Mutating a nanobody against a Bacillales C2185-like N-terminal domain-containing protein

Target sequence: MSKYRCIIWGTGIDYDTHINLIKYQELIGDIEIVGVTSNQAIYQKVDQIPFISKQDLRNIEFDLLIVASRKFFLEIQKEAVSLGMDHENVVNIKIFSLPNFNIDKYMHIQKSKISIFSNNCWGGLNL

Starting nanobody (VHH) sequence: QVQLVESGGGLVQAGGSLRLSCAASGYTSSINAMGWFRQAPGKEREGVAAMLLGGGSTLYADSVKGRFTISRDKGKNTVYLQMDSLKPEDTATYYCAASSRGHLSRRADHWGQGTQVTVSS

Here is the predicted structure of the unmutated complex.
Amino acid sequence: MSKYRCIIWGTGIDYDTHINLIKYQELIGDIEIVGVTSNQAIYQKVDQIPFISKQDLRNIEFDLLIVASRKFFLEIQKEAVSLGMDHENVVNIKIFSLPNFNIDKYMHIQKSKISIFSNNCWGGLNL
Amino acid sequence: QVQLVESGGGLVQAGGSLRLSCAASGYTSSINAMGWFRQAPGKEREGVAAMLLGGGSTLYADSVKGRFTISRDKGKNTVYLQMDSLKPEDTATYYCAASSRGHLSRRADHWGQGTQVTVSS
Repeated sequence: MSKYRCIIWGTGIDYDTHINLIKYQELIGDIEIVGVTSNQAIYQKVDQIPFISKQDLRNIEFDLLIVASRKFFLEIQKEAVSLGMDHENVVNIKIFSLPNFNIDKYMHIQKSKISIFSNNCWGGLNL
Repeated sequence: QVQLVESGGGLVQAGGSLRLSCAASGYTSSINAMGWFRQAPGKEREGVAAMLLGGGSTLYADSVKGRFTISRDKGKNTVYLQMDSLKPEDTATYYCAASSRGHLSRRADHWGQGTQVTVSS
């Protein structure tokens, strides 16, 4: 079972509402929380989790960005992509509320949707 | 340094109960989460239960919910795992873990040496 190293972007209400679902994923070994970041440039220690500035994200090895802001998800996704992340590795924190959620299965489906669009449309035209 | 000492493991028949204890000593004021992991032969170490000391929240793996209960002594750095309705698949070495963060993972800062739990049919 692969372990996704994750940074959480946002420390407001959406964080507070969902963080224990993320901590559950860490307990079962599917996720490792590496740090938190926010749009604020101010050092902040939430749940004793390391705060990592947006500028320092390029220097941190991680696999997944969890966006804890429903209102600003697309803006944050665009900013993360501009910092070098693949857009499919930026997820909305609400996905952890899905029934029977499994991060490996979710990410496999997300990457398969991209593969279906890019790989299957050209060689055989039967859908 | 933080030291973790587990006790309470043993052999029990399916349907039985055991209570594990983990006593923490040393610089324990830095501990913000404590809990239990287990490892069966040929499997990865997996989280069983965690207590998040700053908020008092408890978390359980789905495989043990309703059967296992994590608790602690007030004012002490001792956590307990009450294991009821034990099944053969609960057989594993159980490790106490502690973290200076408000979350617990396989990368916890401190680990006990483990205690064996064996559940026979």

The site centered on the target's helical Lys23, Tyr24, Glu26 and Leu27, with strand residues Glu32 and Ile33 and the Asp47 to Pro50 loop alongside. The nanobody met it with CDR3, CDR2 and some framework. Numbering is sequential along each chain rather than by an antibody scheme, and mutations always refer to the nanobody. All structures and changes in binding were computed, not measured.

Trial 1. G102T added a branched side chain to a CDR3 glycine whose backbone hydrogen-bonded to the target's Lys23 and Asp47. Predicted binding was sharply reduced, and the starting design remained the running best. No reliable pose emerged, so perhaps the loop, with its neighbors at the time, could not accommodate threonine.

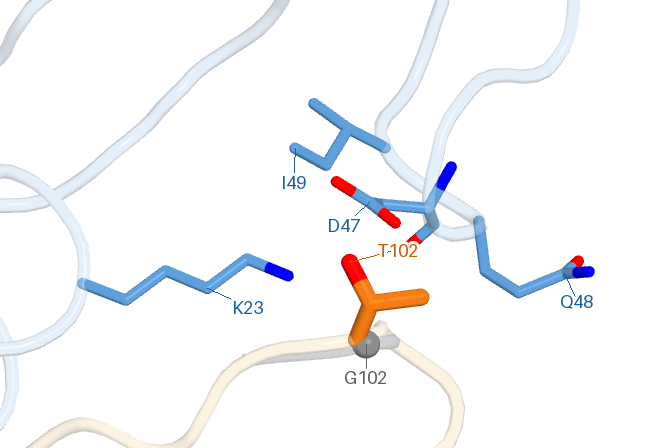
G102T overlaid on the earlier pose near target Lys23, Asp47, Gln48 and Ile49, with the old residue gray, the new one orange and the target blue. Throughout, dashed lines are the polar contacts of just the one model drawn; only those that persist from model to model count as bonds in the text.

Trial 2. S105H replaced a CDR3 serine that rested against the target's Glu26. The variant came out far behind in the prediction and was dropped. It could not be docked with confidence, suggesting that histidine did not reproduce the serine's fit.

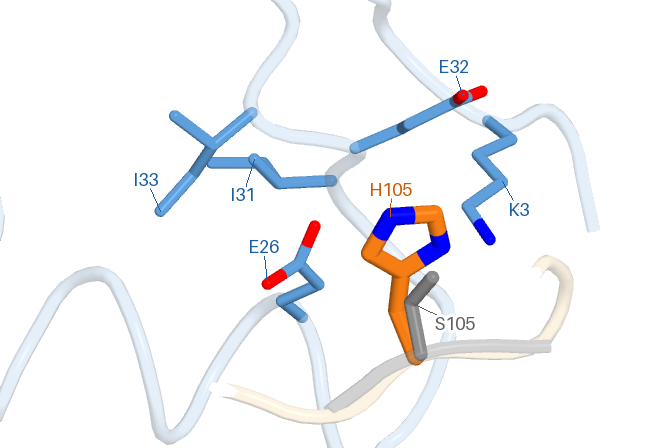
S105H overlaid on the earlier pose near target Glu26, Glu32 and Ile33.

Trial 3. L53F/R101M changed a CDR2 leucine with no consistent target contact and a CDR3 arginine that hydrogen-bonded to the target's Ile33 backbone and leaned on Pro50. Predicted affinity was higher, making this the running best. Phe53 also lacked a steady contact, Met101 lay against the target's Gln48, and the nanobody's Leu52 stopped packing against Lys23. An uncharged side chain at 101 may be easier to bury, but neither mutation was tested alone.

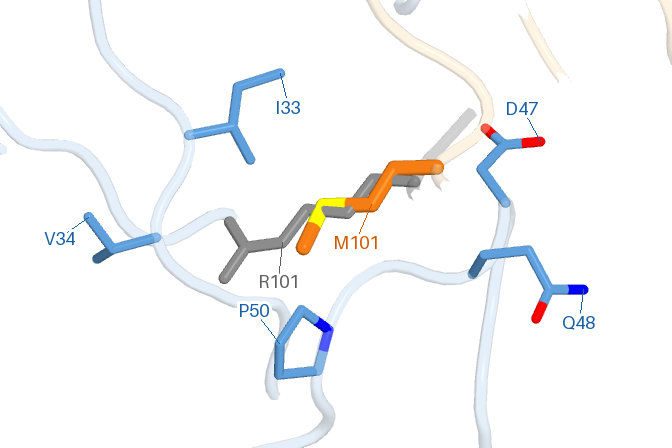
R101M near target Ile33, Asp47, Gln48 and Pro50.

Trial 4. A50Y/S105H enlarged a CDR2 alanine touching the target's Leu27 and again replaced the serine beside Glu26. The pair badly underperformed in silico and was discarded. There was no dependable pose, and since S105H had already done this alone, little could be learned about Tyr50.

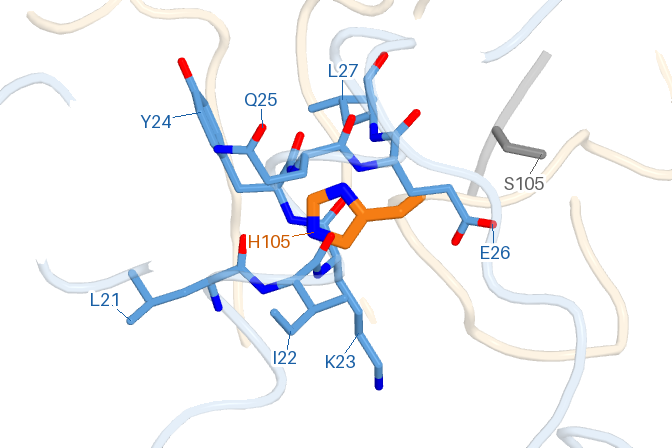
S105H from the double mutant, overlaid on the earlier pose, with target residues Leu21 through Leu27.

Trial 5. L104I/S105Y altered adjacent CDR3 residues, a leucine that grazed the target's Glu26 and Leu27 and the serine against Glu26. Predicted binding was greatly reduced, so neither was kept. The placement became uncertain. Losing the serine was a plausible cause, though isoleucine may have contributed.

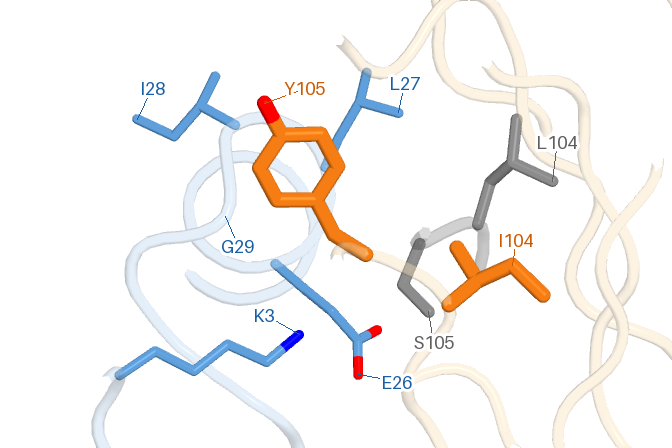
L104I/S105Y near target Lys3, Glu26 and Leu27.

Trial 6. L52Y put an aromatic ring on a CDR2 position that by then only brushed the target's Asn20 and Lys23. It outperformed the running best in silico and took its place. Tyr52 packed against Lys23, probably helping because a broad ring can cover lysine's hydrocarbon stretch. The nanobody's Leu104 gained a backbone hydrogen bond to Glu26, while its Arg107 approached the like-charged Lys3. Three nanobody contacts lapsed: Ala50 with Leu27, Ser57 with Asn20, and His103 with Lys23.

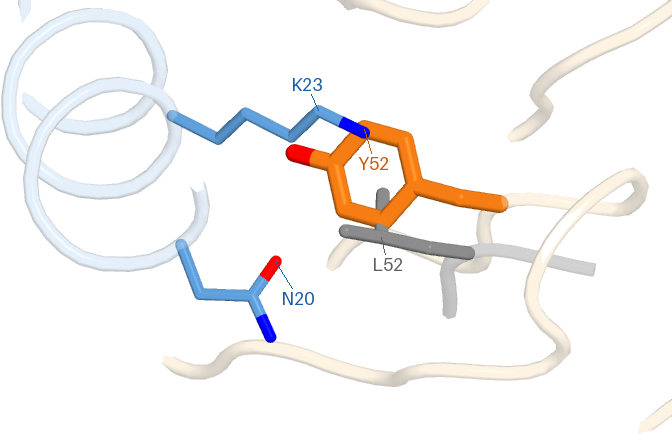
L52Y beside target Asn20 and Lys23.

Trial 7. L104V shortened the leucine whose backbone now bonded to the target's Glu26. Predicted affinity was lower, and leucine stayed. Val104 lost that bond and only skimmed Glu26 and Leu27. Branching close to the backbone may have shifted the loop.

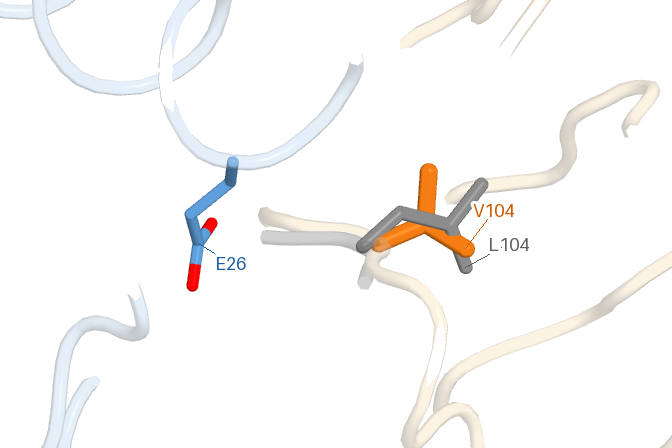
L104V beside target Glu26.

Trial 8. H103R replaced a CDR3 histidine that hydrogen-bonded to the target's Glu26 and nestled against Glu26, Ile33 and Ile49. The variant was far inferior by the computed score and was set aside. No convincing pose was found. Arginine can pair with glutamate, but a long, charged chain probably suited this partly hydrophobic spot less well than a compact ring.

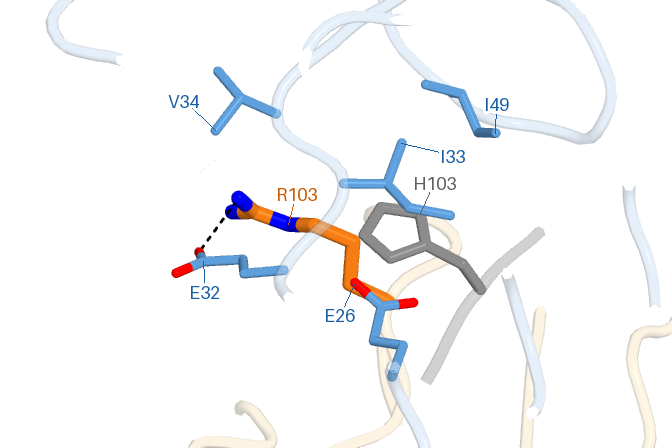
H103R near target Glu26, Glu32, Ile33 and Ile49.

Trial 9. S100P introduced a rigid residue at a CDR3 position in faint contact with the target's Gln48. Predicted binding was essentially unchanged, and serine was retained. Proline made the same marginal contact, suggesting that the interface depended little on this side chain.

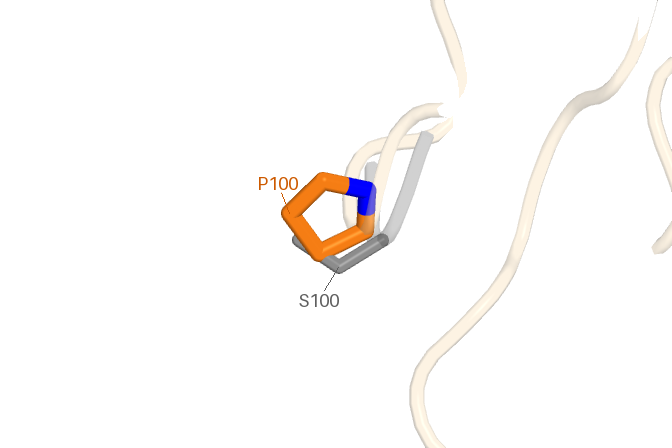
S100P, with no target residue near enough to be drawn.

Trial 10. S105A removed just the hydroxyl from the serine against the target's Glu26. Predicted affinity was much lower, and the mutation was not kept. The pose was again unreliable. Since alanine is smaller, crowding could not explain every result here. The hydroxyl may support the loop's shape or a polar interaction, although the modelled contact with the target was only packing.

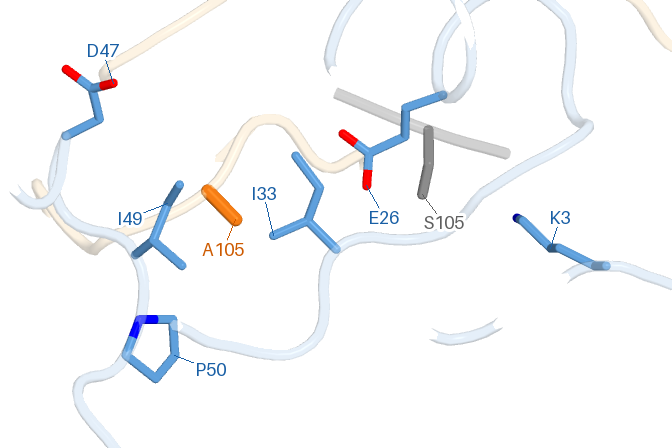
S105A overlaid on the earlier pose near target Glu26, Ile33 and Ile49.

Trial 11. R107Y replaced a CDR3 arginine that packed and formed a salt bridge with the target's Glu32 but also sat near Lys3. The two designs came out about level in the prediction, so arginine stayed. Tyr107 packed against both target residues. Extra packing and relief from charge repulsion may have offset the lost salt bridge.

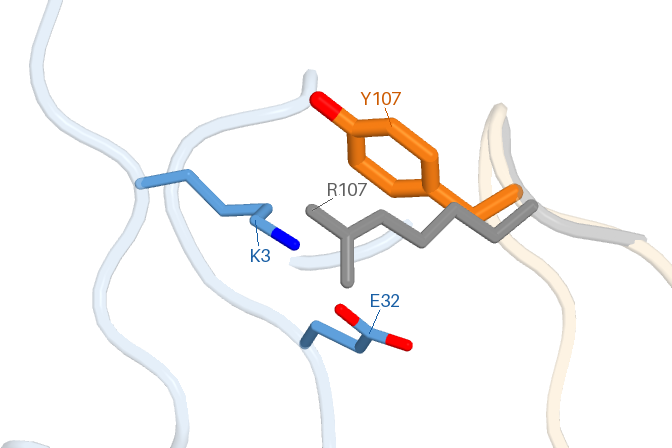
R107Y beside target Lys3 and Glu32.

Trial 12. L59F/S105D changed a CDR2 leucine lying on the target's Lys23 and Tyr24, along with the serine against Glu26. This combination fell far behind in the prediction and was dropped. It had no trustworthy pose. Aspartate could be repelled by Glu26, but uncharged replacements had fared badly too, so losing serine may have sufficed. The effect of Phe59 remained unknown.

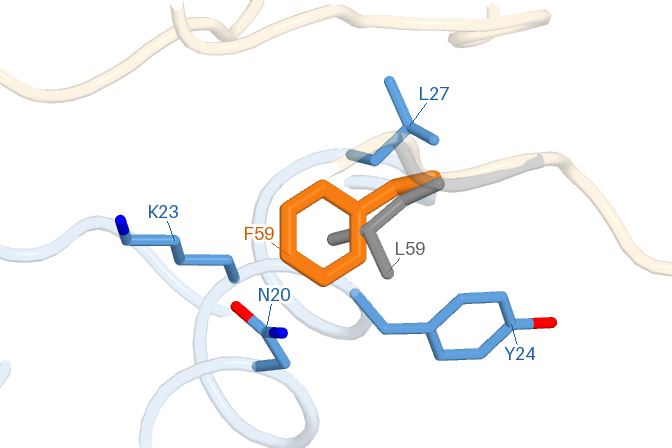
L59F overlaid on the earlier pose near target Asn20, Lys23, Tyr24 and Leu27.

Trial 13. Y52H put a smaller ring in place of the tyrosine covering the target's Lys23. Predicted binding was heavily reduced, and tyrosine stayed. The complex could not be modelled with confidence. Histidine is more polar than either tyrosine or leucine, so this position probably needed hydrophobic surface more than aromaticity alone.

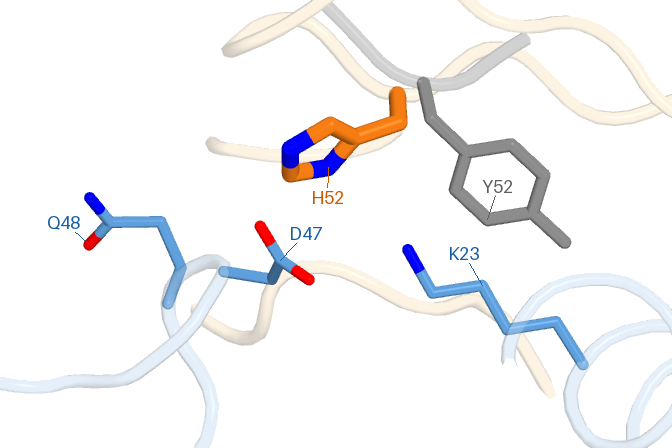
Y52H near target Lys23, Asp47 and Gln48.

Trial 14. G102T returned, now alongside L52Y/L53F/R101M, with the glycine backbone still bonded to the target's Lys23 and Asp47. Predicted binding was improved, and this became the running best. Thr102 kept both bonds and added packing against Asp47. The nanobody's Met101 moved from Pro50 to Ile49, its His103 exchanged Ile33 for Ile19 and Lys23, and its Leu104 lost the bond to Glu26. The intervening mutations, perhaps the adjacent R101M, had apparently let the loop accept a substitution it could not take in trial 1.

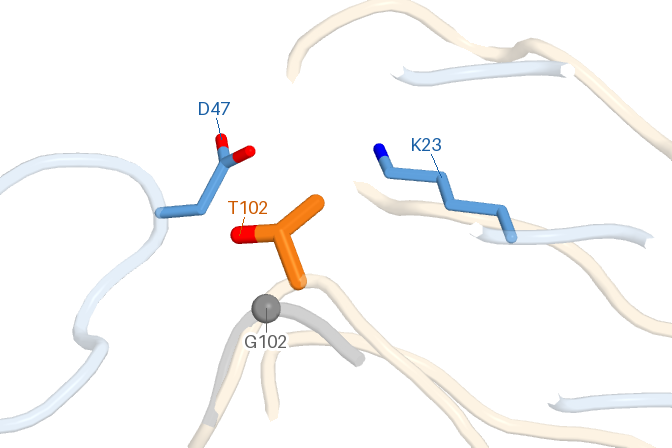
G102T beside target Lys23 and Asp47.

Trial 15. L104Y put a large ring where leucine once more only lightly touched the target's Glu26 and Leu27. It underperformed by a wide margin in silico and was discarded. No clear pose was obtained. Such sparse contacts did not explain the drop, but together with the valine result it hinted that leucine helped shape CDR3.

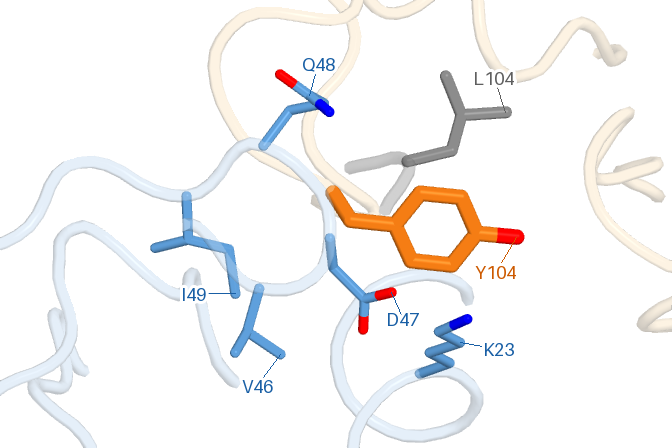
L104Y overlaid on the earlier pose near target Lys23, Asp47, Gln48 and Ile49.

Trial 16. T102R added a positive charge where threonine packed against the target's Asp47 and made backbone bonds to Lys23 and Asp47. Predicted affinity was about the same, so threonine was kept. Arg102 preserved those contacts and formed a salt bridge with Asp47, while the nanobody's His103 lost its hydrogen bond to that aspartate. One interaction may simply have replaced the other.

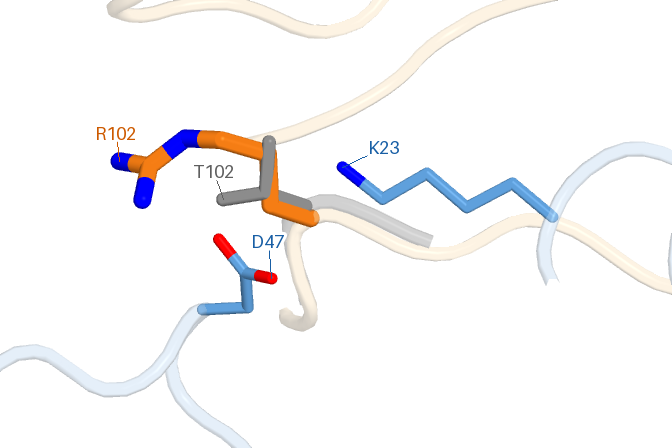
T102R beside target Lys23 and Asp47.

The best design overall came from trial 14 and carried L52Y/L53F/R101M/G102T. It came out far ahead of the start in the prediction, with moderate confidence in the modelled interface.

Final sequence: QVQLVESGGGLVQAGGSLRLSCAASGYTSSINAMGWFRQAPGKEREGVAAMYFGGGSTLYADSVKGRFTISRDKGKNTVYLQMDSLKPEDTATYYCAASSMTHLSRRADHWGQGTQVTVSS

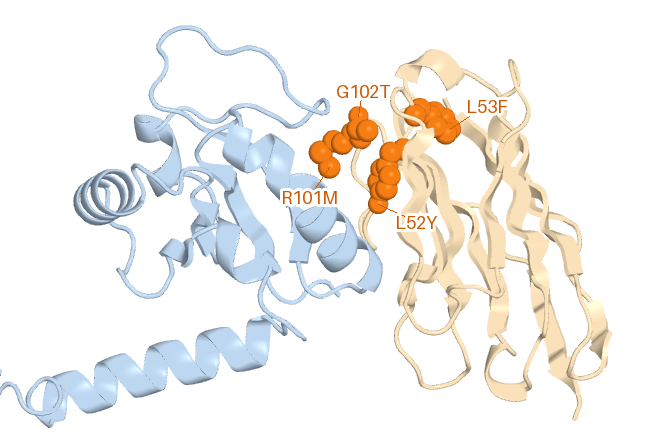
The final complex, with the target pale blue, the nanobody pale orange and the side chains that differ from the start as orange spheres.

For this target, the predictions favor hydrophobic cover over Lys23 and Tyr24, supplied by the nanobody's Tyr52 and Leu59. Framework hydrogen bonds, from Gly47 to the target's Leu27 and from Asp62 to its Tyr24, were present in both the starting and final designs.

In CDR3, they favor a backbone at 102 that bonds to the target's Lys23 and Asp47, with threonine or arginine adding packing once the earlier mutations are in place. Compact His103 bridged the target's Glu26 and Asp47 while touching Ile19 and Ile49, and Met101 also lay against Ile49. At the edge, the nanobody's Arg106 bonded to the backbones of Met1 and Gly29, though it was never varied. Position 107 accepted arginine or tyrosine against Glu32, and position 100 tolerated proline.

The predictions argue against histidine at 52, arginine at 103, valine or tyrosine at 104, and replacing Ser105, even with alanine. They also gave no net reward for an extra salt bridge that came at the cost of an existing hydrogen bond.